Client: The target is a DUF4314 domain-containing protein from unclassified Eubacteriales, possibly just one domain of it: MRFPSEKAVEALRKQYPVGARVELVHMDDQYSKLKPGDRGYVEHIDDAGGLHVRWDSGSGLALDFFEDSYRLVTAEELEAEKAQAEQTQEENEDEDELEL

The starting design is a 94-residue minibinder: SKKDESMYVVIIDIDGFPSMAAVEKKDAEILIKKLGLKLDDDVVILGLKEKKVLEKFLKELGYKSKKEVKEALKKKGANKVIKEAIENIKKEAQ

The predicted pose of the binder on its target:
């Protein structure tokens, strides 16, 4: 079994800090409910280089650095997500009689 | 091969947004030599913000623009993009 060196794990943690927004690019695990394009937040990177993510779907599945493909969400994509979330939040606040 | 101690992290930084790949040491050395980079321990950072490095990277991979590289990184990931780059360099070195 292969995994990154200690120095590589340190570099990985620097580039993927806790709370970073990530997107799944490819996973060869056909039993996972995750699919390409799914997003989540980095919880931590373990000593074997596993990327532990709180996925938007609620999954806590960790990604392997060598077997799985993932990336950070770009600054432009983060701004787009923020704008959509704020728009949805404003609509809900205007409909404060909506309980369900 | 020397798997655990032979793996390098290659970081592709386009417009301040890193994408990461893991490669064998000998493959990372091919990239470093071809692109004129310096190795710092087990980590290689390909800062494609430098025009000369970017142009050389685009030429070696057959990409026409920075935008094409960004799209490839999104669609197939840094591991595959870098692996393809190394394979192309190896073919040219024959």
């Amino acid at each position: 079994m292969r995994f990154p060196s200690e120095k590589a794990v340190e570099a990985l943690r620097k580039q993927y800090p806790v709370g970073a927004r990530v997107e799944l690019v490819h996973m060869d695990d056909q039993y996972s409910k995750l699919k390409p394009g799914d997003r989540g937040y980095v919880e931590h990177i373990d000593d074997a280089g596993g990327l532990h993510v709180r996925w938007d779907s609620g999954s806590g599945l960790a990604l392997d650095f060598f077997e799985d493909s993932y990336r950070l969400v770009t600054a432009e994509e983060l701004e787009a997500e923020k704008a959509q979330a704020e728009q949805t939040q404003e609509e809900n606040e205007d409909e404060d009689e909506l309980e369900l | 091969s020397k798997k655990d101690e032979s793996m390098y992290v290659v970081i592709i930084d386009i417009d301040g947004f890193p994408s990461m790949a893991a490669v064998e040491k000998k493959d990372a050395e091919i990239l470093i030599k071809k692109l004129g980079l310096k190795l710092d321990d087990d980590v290689v950072i390909l800062g494609l913000k430098e025009k000369k490095v970017l142009e050389k990277f685009l030429k070696e991979l057959g990409y026409k623009s920075k935008k094409e590289v960004k799209e490839a990184l999104k669609k197939k990931g840094a591991n595959k993009v870098i692996k393809e780059a190394i394979e192309n360099i190896k073919k040219e070195a024959q």

What is the site like?

Consultant: The target offers helical residues such as Ala8, Leu12 and Gln15, a strand from Ser69 to Leu72, and loops bearing the aromatics Phe3, Tyr16, Phe65 and Phe66. The starting binder has no reliable placement on it. All structures and binding outcomes here are computed estimates, not measurements.

Client: Is A85L expected to increase the binder's affinity?

Consultant: No change is expected. With alanine or leucine at this spot in its fourth helix, the binder finds no convincing pose. The starting design remains the incumbent, our best so far.

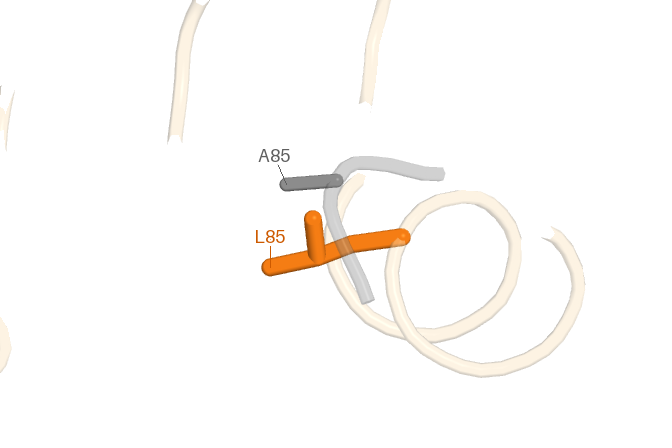
A85L, with the old side chain gray and the new one orange; target residues, blue in other close-ups, are too distant to appear. Here and below, any dashes link polar atoms that lie close in one sampled model; a bond that most other predictions lack is treated as absent in the text.

Client: Is the P18A variant an improvement or a regression?

Consultant: Neither; it is predicted to perform on par. Removing this proline from the binder's second strand leaves the docking unresolved, so the swap is dropped.

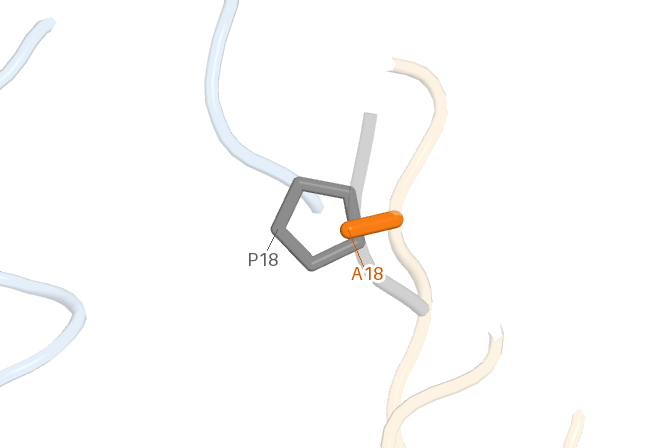
P18A, with the old binder laid onto the new pose and no target residue near enough to draw.

Client: Does M20P strengthen or weaken the complex?

Consultant: It strengthens the modelled complex, and this variant becomes the incumbent. A definite pose appears, with Pro20 of the binder's second strand nestled against the target's Leu12, Tyr16, Phe65 and Tyr70. A compact, rigid ring plausibly suits this largely aromatic patch better than flexible methionine.

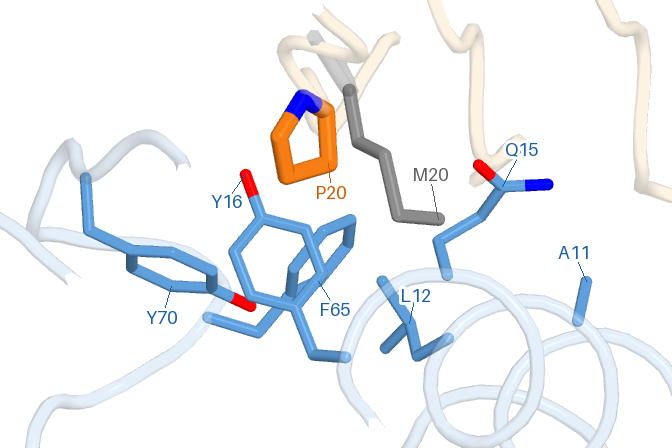
M20P among the target's Leu12, Tyr16, Phe65 and Tyr70.

Client: Does F17D reduce binding?

Consultant: Yes, predicted binding falls. The binder's Phe17, on the same strand, rests against the target's Thr74; with aspartate, the pose becomes uncertain again. A small, charged group probably cannot replace the ring's packing surface.

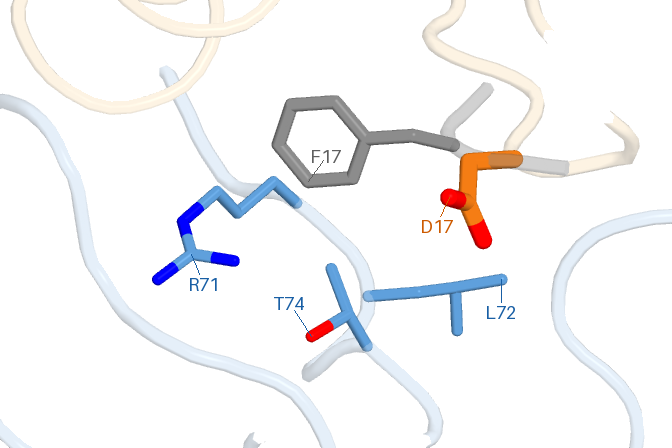
F17D beside the target's Arg71, Leu72 and Thr74.

Client: Is P18Q expected to increase affinity?

Consultant: Yes, an increase is expected, and the swap is kept. The binder's Pro18 lies against the target's Gln15 and Leu72, with a backbone hydrogen bond to Tyr16. Gln18 hydrogen-bonds to target Gln15 and Tyr16, packs against Tyr16 and Leu72, and pairs backbone to backbone with Leu72. Unlike proline, glutamine has a backbone NH and a polar tip, which may explain the gain. Elsewhere, binder Val9 and Ile11 meet target Leu12 and Gln15 respectively, and binder Ser19 bonds to the backbone of target Tyr70.

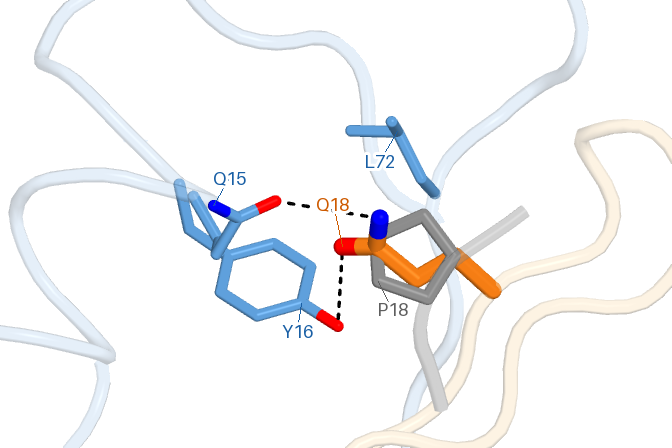
P18Q with the target's Gln15, Tyr16 and Leu72.

Client: Is V9Y an improvement or a regression over the incumbent?

Consultant: A predicted regression. Val9, on the binder's first strand, touches the target's Ala8, Leu12 and Phe65. Tyrosine adds target Ala11, but binder Met7 and Ser19 lose their packing against target Phe3 and Arg71, and binder Gln18 loses its bond to Tyr16. The larger ring may push its neighbours out of place.

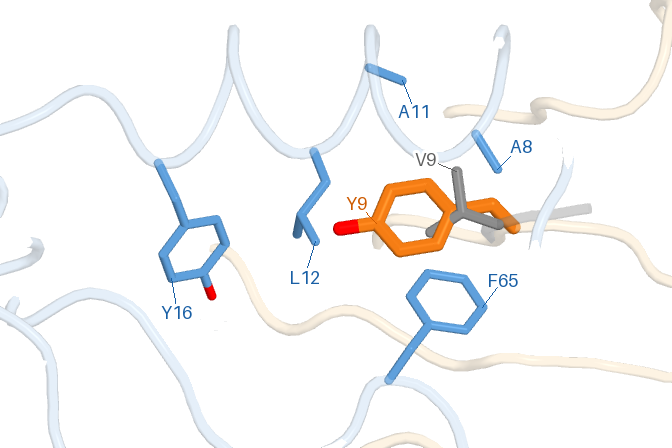
V9Y facing the target's Ala8, Ala11, Leu12 and Phe65.

Client: Does N79Y strengthen or weaken the complex?

Consultant: It is predicted to weaken it greatly. Asn79, in the binder's fourth helix, hydrogen-bonds to the backbone of target Asp68. Tyrosine merely grazes target Ser69, and binder Met7 loses its packing against target Phe3. A short amide seems better shaped to reach that backbone.

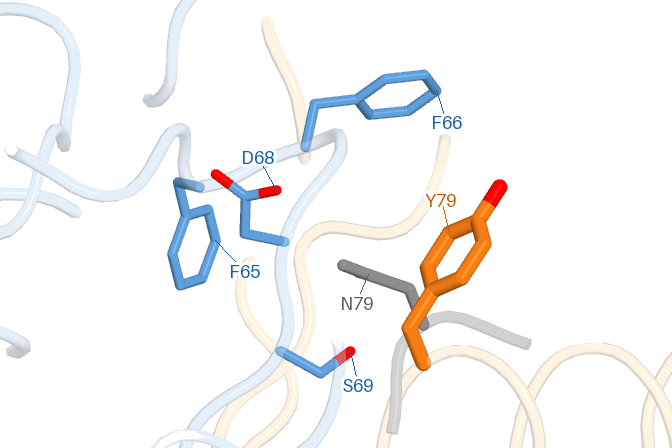
N79Y near the target's Phe66, Asp68 and Ser69.

Client: Do E5R and Q18K together reduce binding?

Consultant: No, they increase predicted binding, giving a new incumbent. In a binder loop, Glu5 only brushes target Phe3, whereas Arg5 hydrogen-bonds to the backbones of target Pro4 and Asp47 and leans on Glu6. Binder Asp4 gains a backbone pairing with target Phe3. Lys18 keeps most of glutamine's contacts, including the bond to target Gln15, though it bonds to Tyr16 through its backbone. Neither swap can be credited alone.

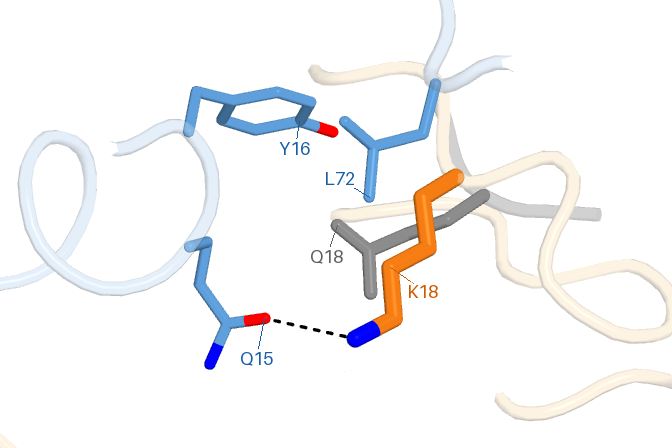
Q18K with the target's Gln15, Tyr16 and Leu72.

Client: Is A21V expected to raise affinity?

Consultant: No; a decrease is expected. Either residue, on the binder's second strand, hardly reaches target Phe65. The variant does bring binder Lys74 close to target Arg71, so repulsion between positive charges may contribute.

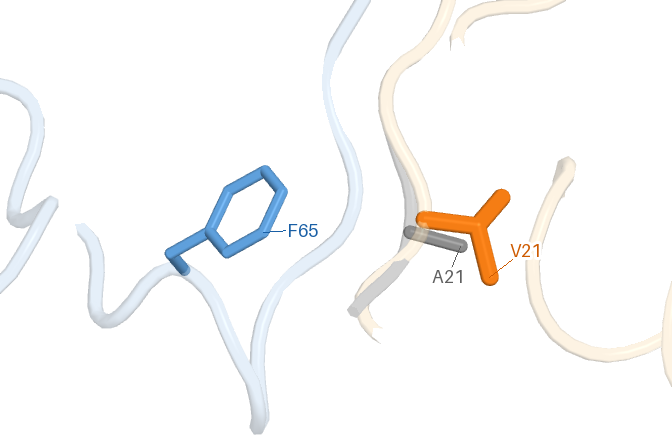
A21V beside the target's Phe65.

Client: Is the L73R variant an improvement or a regression?

Consultant: A large predicted regression. Leu73, in the binder's third helix, only skims the target's Val25 and His26, yet arginine leaves no trustworthy pose. Such faint contacts don't explain the loss; perhaps leucine supports the binder's own fold.

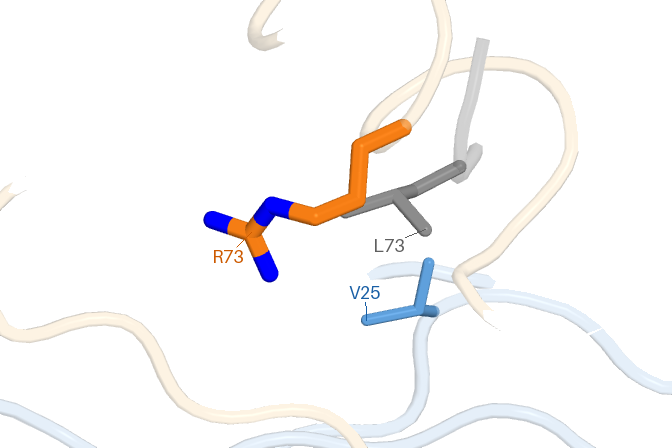
L73R near the target's Val25.

Client: Does K18Y strengthen or weaken the complex?

Consultant: It sharply weakens the modelled complex. Tyrosine lies against target Gln15 and Leu72 but gives up lysine's hydrogen bond to Gln15, packing against Tyr16 and backbone pairing with Leu72. Farther off, binder Asp4 lets go of target Arg2 and Phe3, and binder Arg5 loses its bond to target Asp47. Position 18 appears to prefer a long, flexible side chain with a polar end.

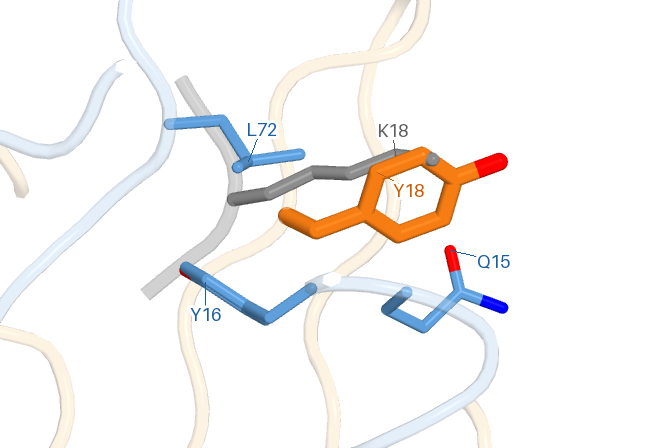
K18Y with the target's Gln15, Tyr16 and Leu72.

Client: Does M7V reduce binding?

Consultant: No, predicted binding holds, and the incumbent keeps Met7. In this binder loop, both residues contact the target's Arg2, Phe3 and Phe66 and form backbone bonds with Phe3 and Ser5. Valine adds target Phe65, with small packing changes nearby. The preserved backbone bonds may explain the tolerance.

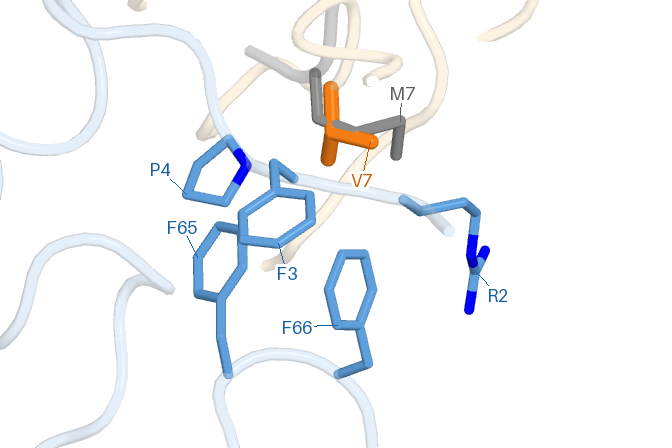
M7V among the target's Arg2, Phe3, Phe65 and Phe66.

Client: Is D41S expected to increase affinity?

Consultant: No change is expected, so the swap is set aside. The binder's loop residue Asp41 has only glancing contact with the target's Lys7, Ala8, Ala11 and Lys14, and serine with Lys7 alone. There seems little to lose here.

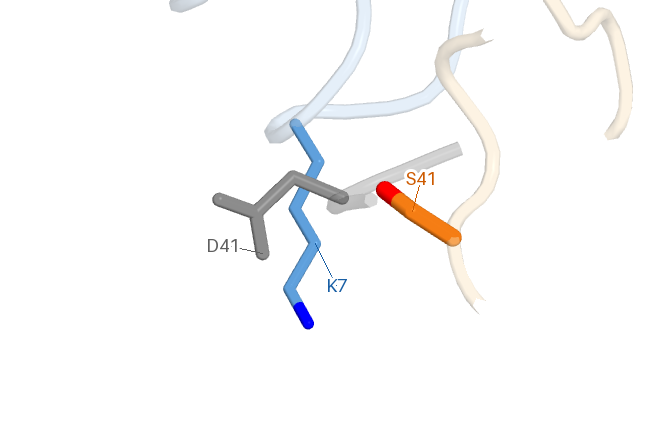
D41S near the target's Lys7, with the old binder laid onto the new pose.

Client: Is G16L an improvement or a regression?

Consultant: A computed regression. Glycine and leucine both scarcely reach target Leu72 and Thr74, so the contacts offer no explanation. This binder loop may need glycine's backbone freedom.

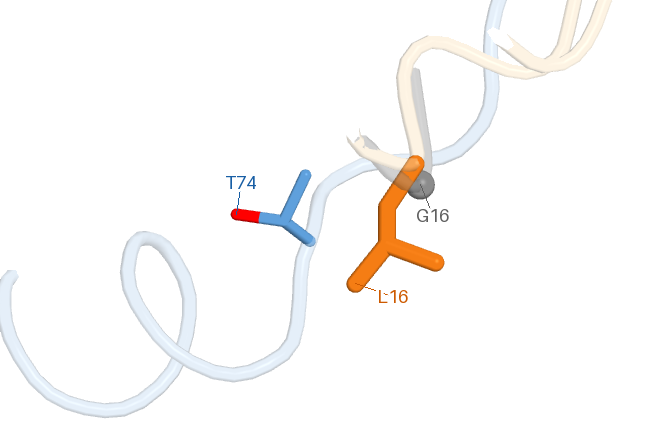
G16L beside the target's Thr74.

Client: Do F17Y and P20V together strengthen or weaken the complex?

Consultant: They are predicted to weaken it severely. Binder Tyr17 still lies against target Arg71 but lacks the backbone bond to Leu72 that Phe17 makes in the incumbent. Binder Val20 retains target Leu12 and Tyr70 while losing Tyr16 and Phe65. Between them, Lys18 stops packing against target Tyr16 and Ser19 loses its bond to Tyr70. The whole strand seems to sit less snugly, though either swap could be responsible.

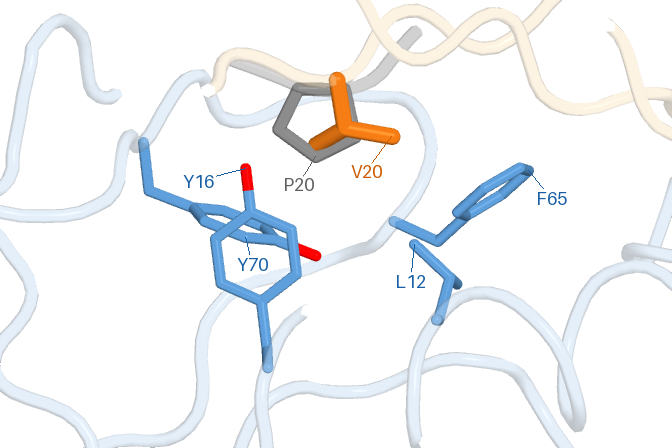
P20V among the target's Leu12, Tyr16, Phe65 and Tyr70.

Client: Does K18N with G77H reduce binding?

Consultant: Yes, predicted binding drops steeply, and no dependable pose remains. Binder Lys18 engages target Gln15, Tyr16 and Leu72, while Gly77, in a binder loop, just brushes target His26 and Ser69. Asparagine may be too short, or histidine may strain the loop; this variant cannot separate the two.

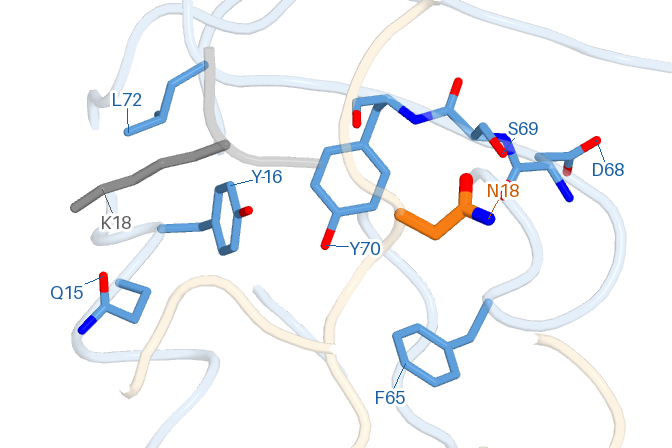
K18N, with the variant laid onto the earlier design's pose, near the target's Gln15, Tyr16, Tyr70 and Leu72.

Client: Is V9W expected to increase affinity?

Consultant: No; a large decrease is expected. Binder Val9 fits against target Leu12 and Phe65, and with tryptophan the binder has no clear placement. Together with the tyrosine variant, this suggests a space too tight for large rings.

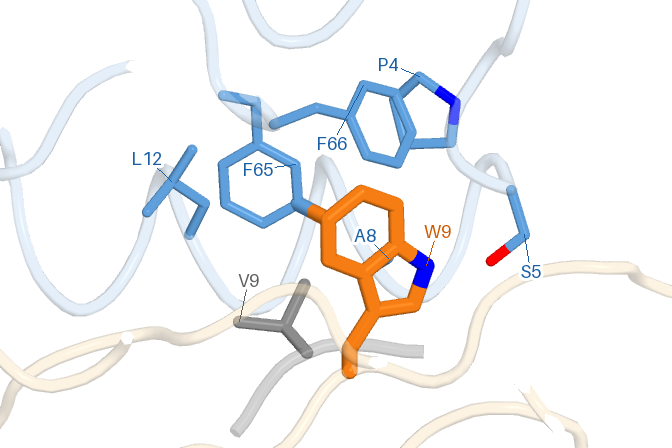
V9W facing the target's Ala8, Leu12, Phe65 and Phe66.

Client: Is K75Q an improvement or a regression?

Consultant: Neither; it is modelled on par, and the incumbent stands. Lys75, in the binder's third helix, hydrogen-bonds through its backbone to target His26, which glutamine only grazes. That bond apparently matters little.

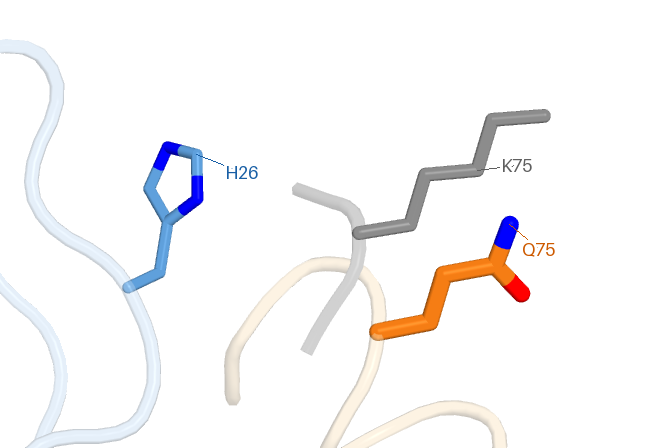
K75Q beside the target's His26.

Client: Does A22P strengthen or weaken the complex?

Consultant: It strengthens the predicted complex, and the swap is kept. On the binder's second strand, alanine and proline both sit against target Phe65 and Phe66. With the partners unchanged, the reason is uncertain: proline may offer the rings more surface or stiffen the backbone in a useful shape.

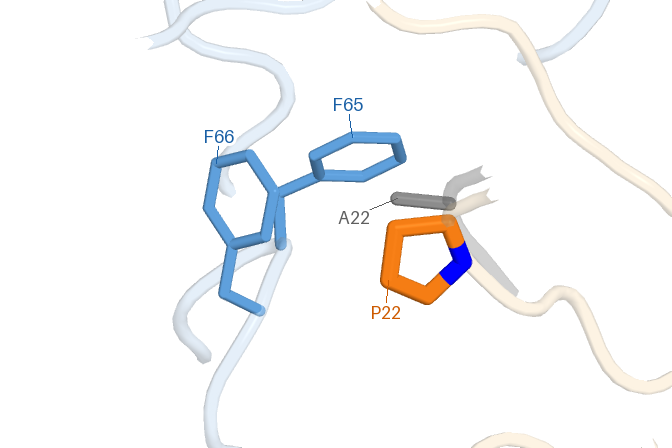
A22P against the target's Phe65 and Phe66.

Client: Which design is best overall?

Consultant: The one carrying E5R, Q18K, M20P and A22P, which has a confidently modelled interface and is predicted to bind far better than the start: SKKDRSMYVVIIDIDGFKSPAPVEKKDAEILIKKLGLKLDDDVVILGLKEKKVLEKFLKELGYKSKKEVKEALKKKGANKVIKEAIENIKKEAQ

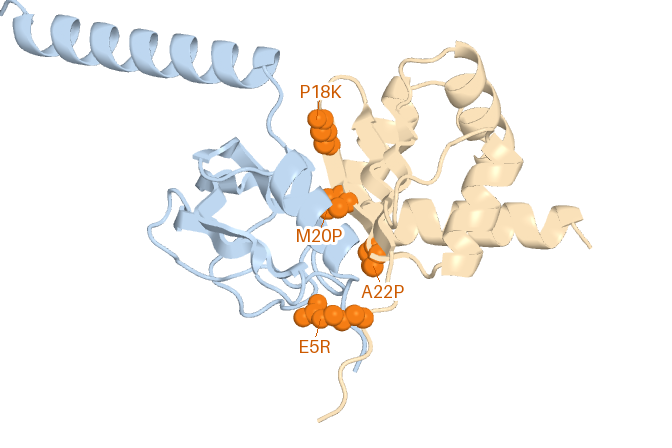
The final complex, with the target pale blue, the binder pale orange and side chains that differ from the start as orange spheres.

Client: What does this target want from a binder?

Consultant: The predictions favor compact, nonpolar side chains against its hydrophobic face: binder Pro20 on target Leu12, Tyr16 and Tyr70, binder Pro22 on Phe65 and Phe66, and binder Val9 on Ala8 and Phe65. Alongside, they favor binder Phe17 against target Arg71, and a long polar residue at 18, lysine or glutamine, that bonds to target Gln15 while pairing with Leu72's backbone.

They also favor hydrogen bonds to the backbone of the target's loops. Binder residues 4 to 7 run along the target's N-terminus, with methionine or valine acceptable at 7 and Arg5 reaching target Pro4 and Asp47, although arginine's separate contribution is unknown. Binder Asn79 supplies another such bond, to target Phe66 in the final design.

The predictions argue against large aromatics at binder positions 9, 18 and 79, aspartate at 17, arginine at 73, and added bulk at Gly16 or Ala21, even where a residue hardly meets the target.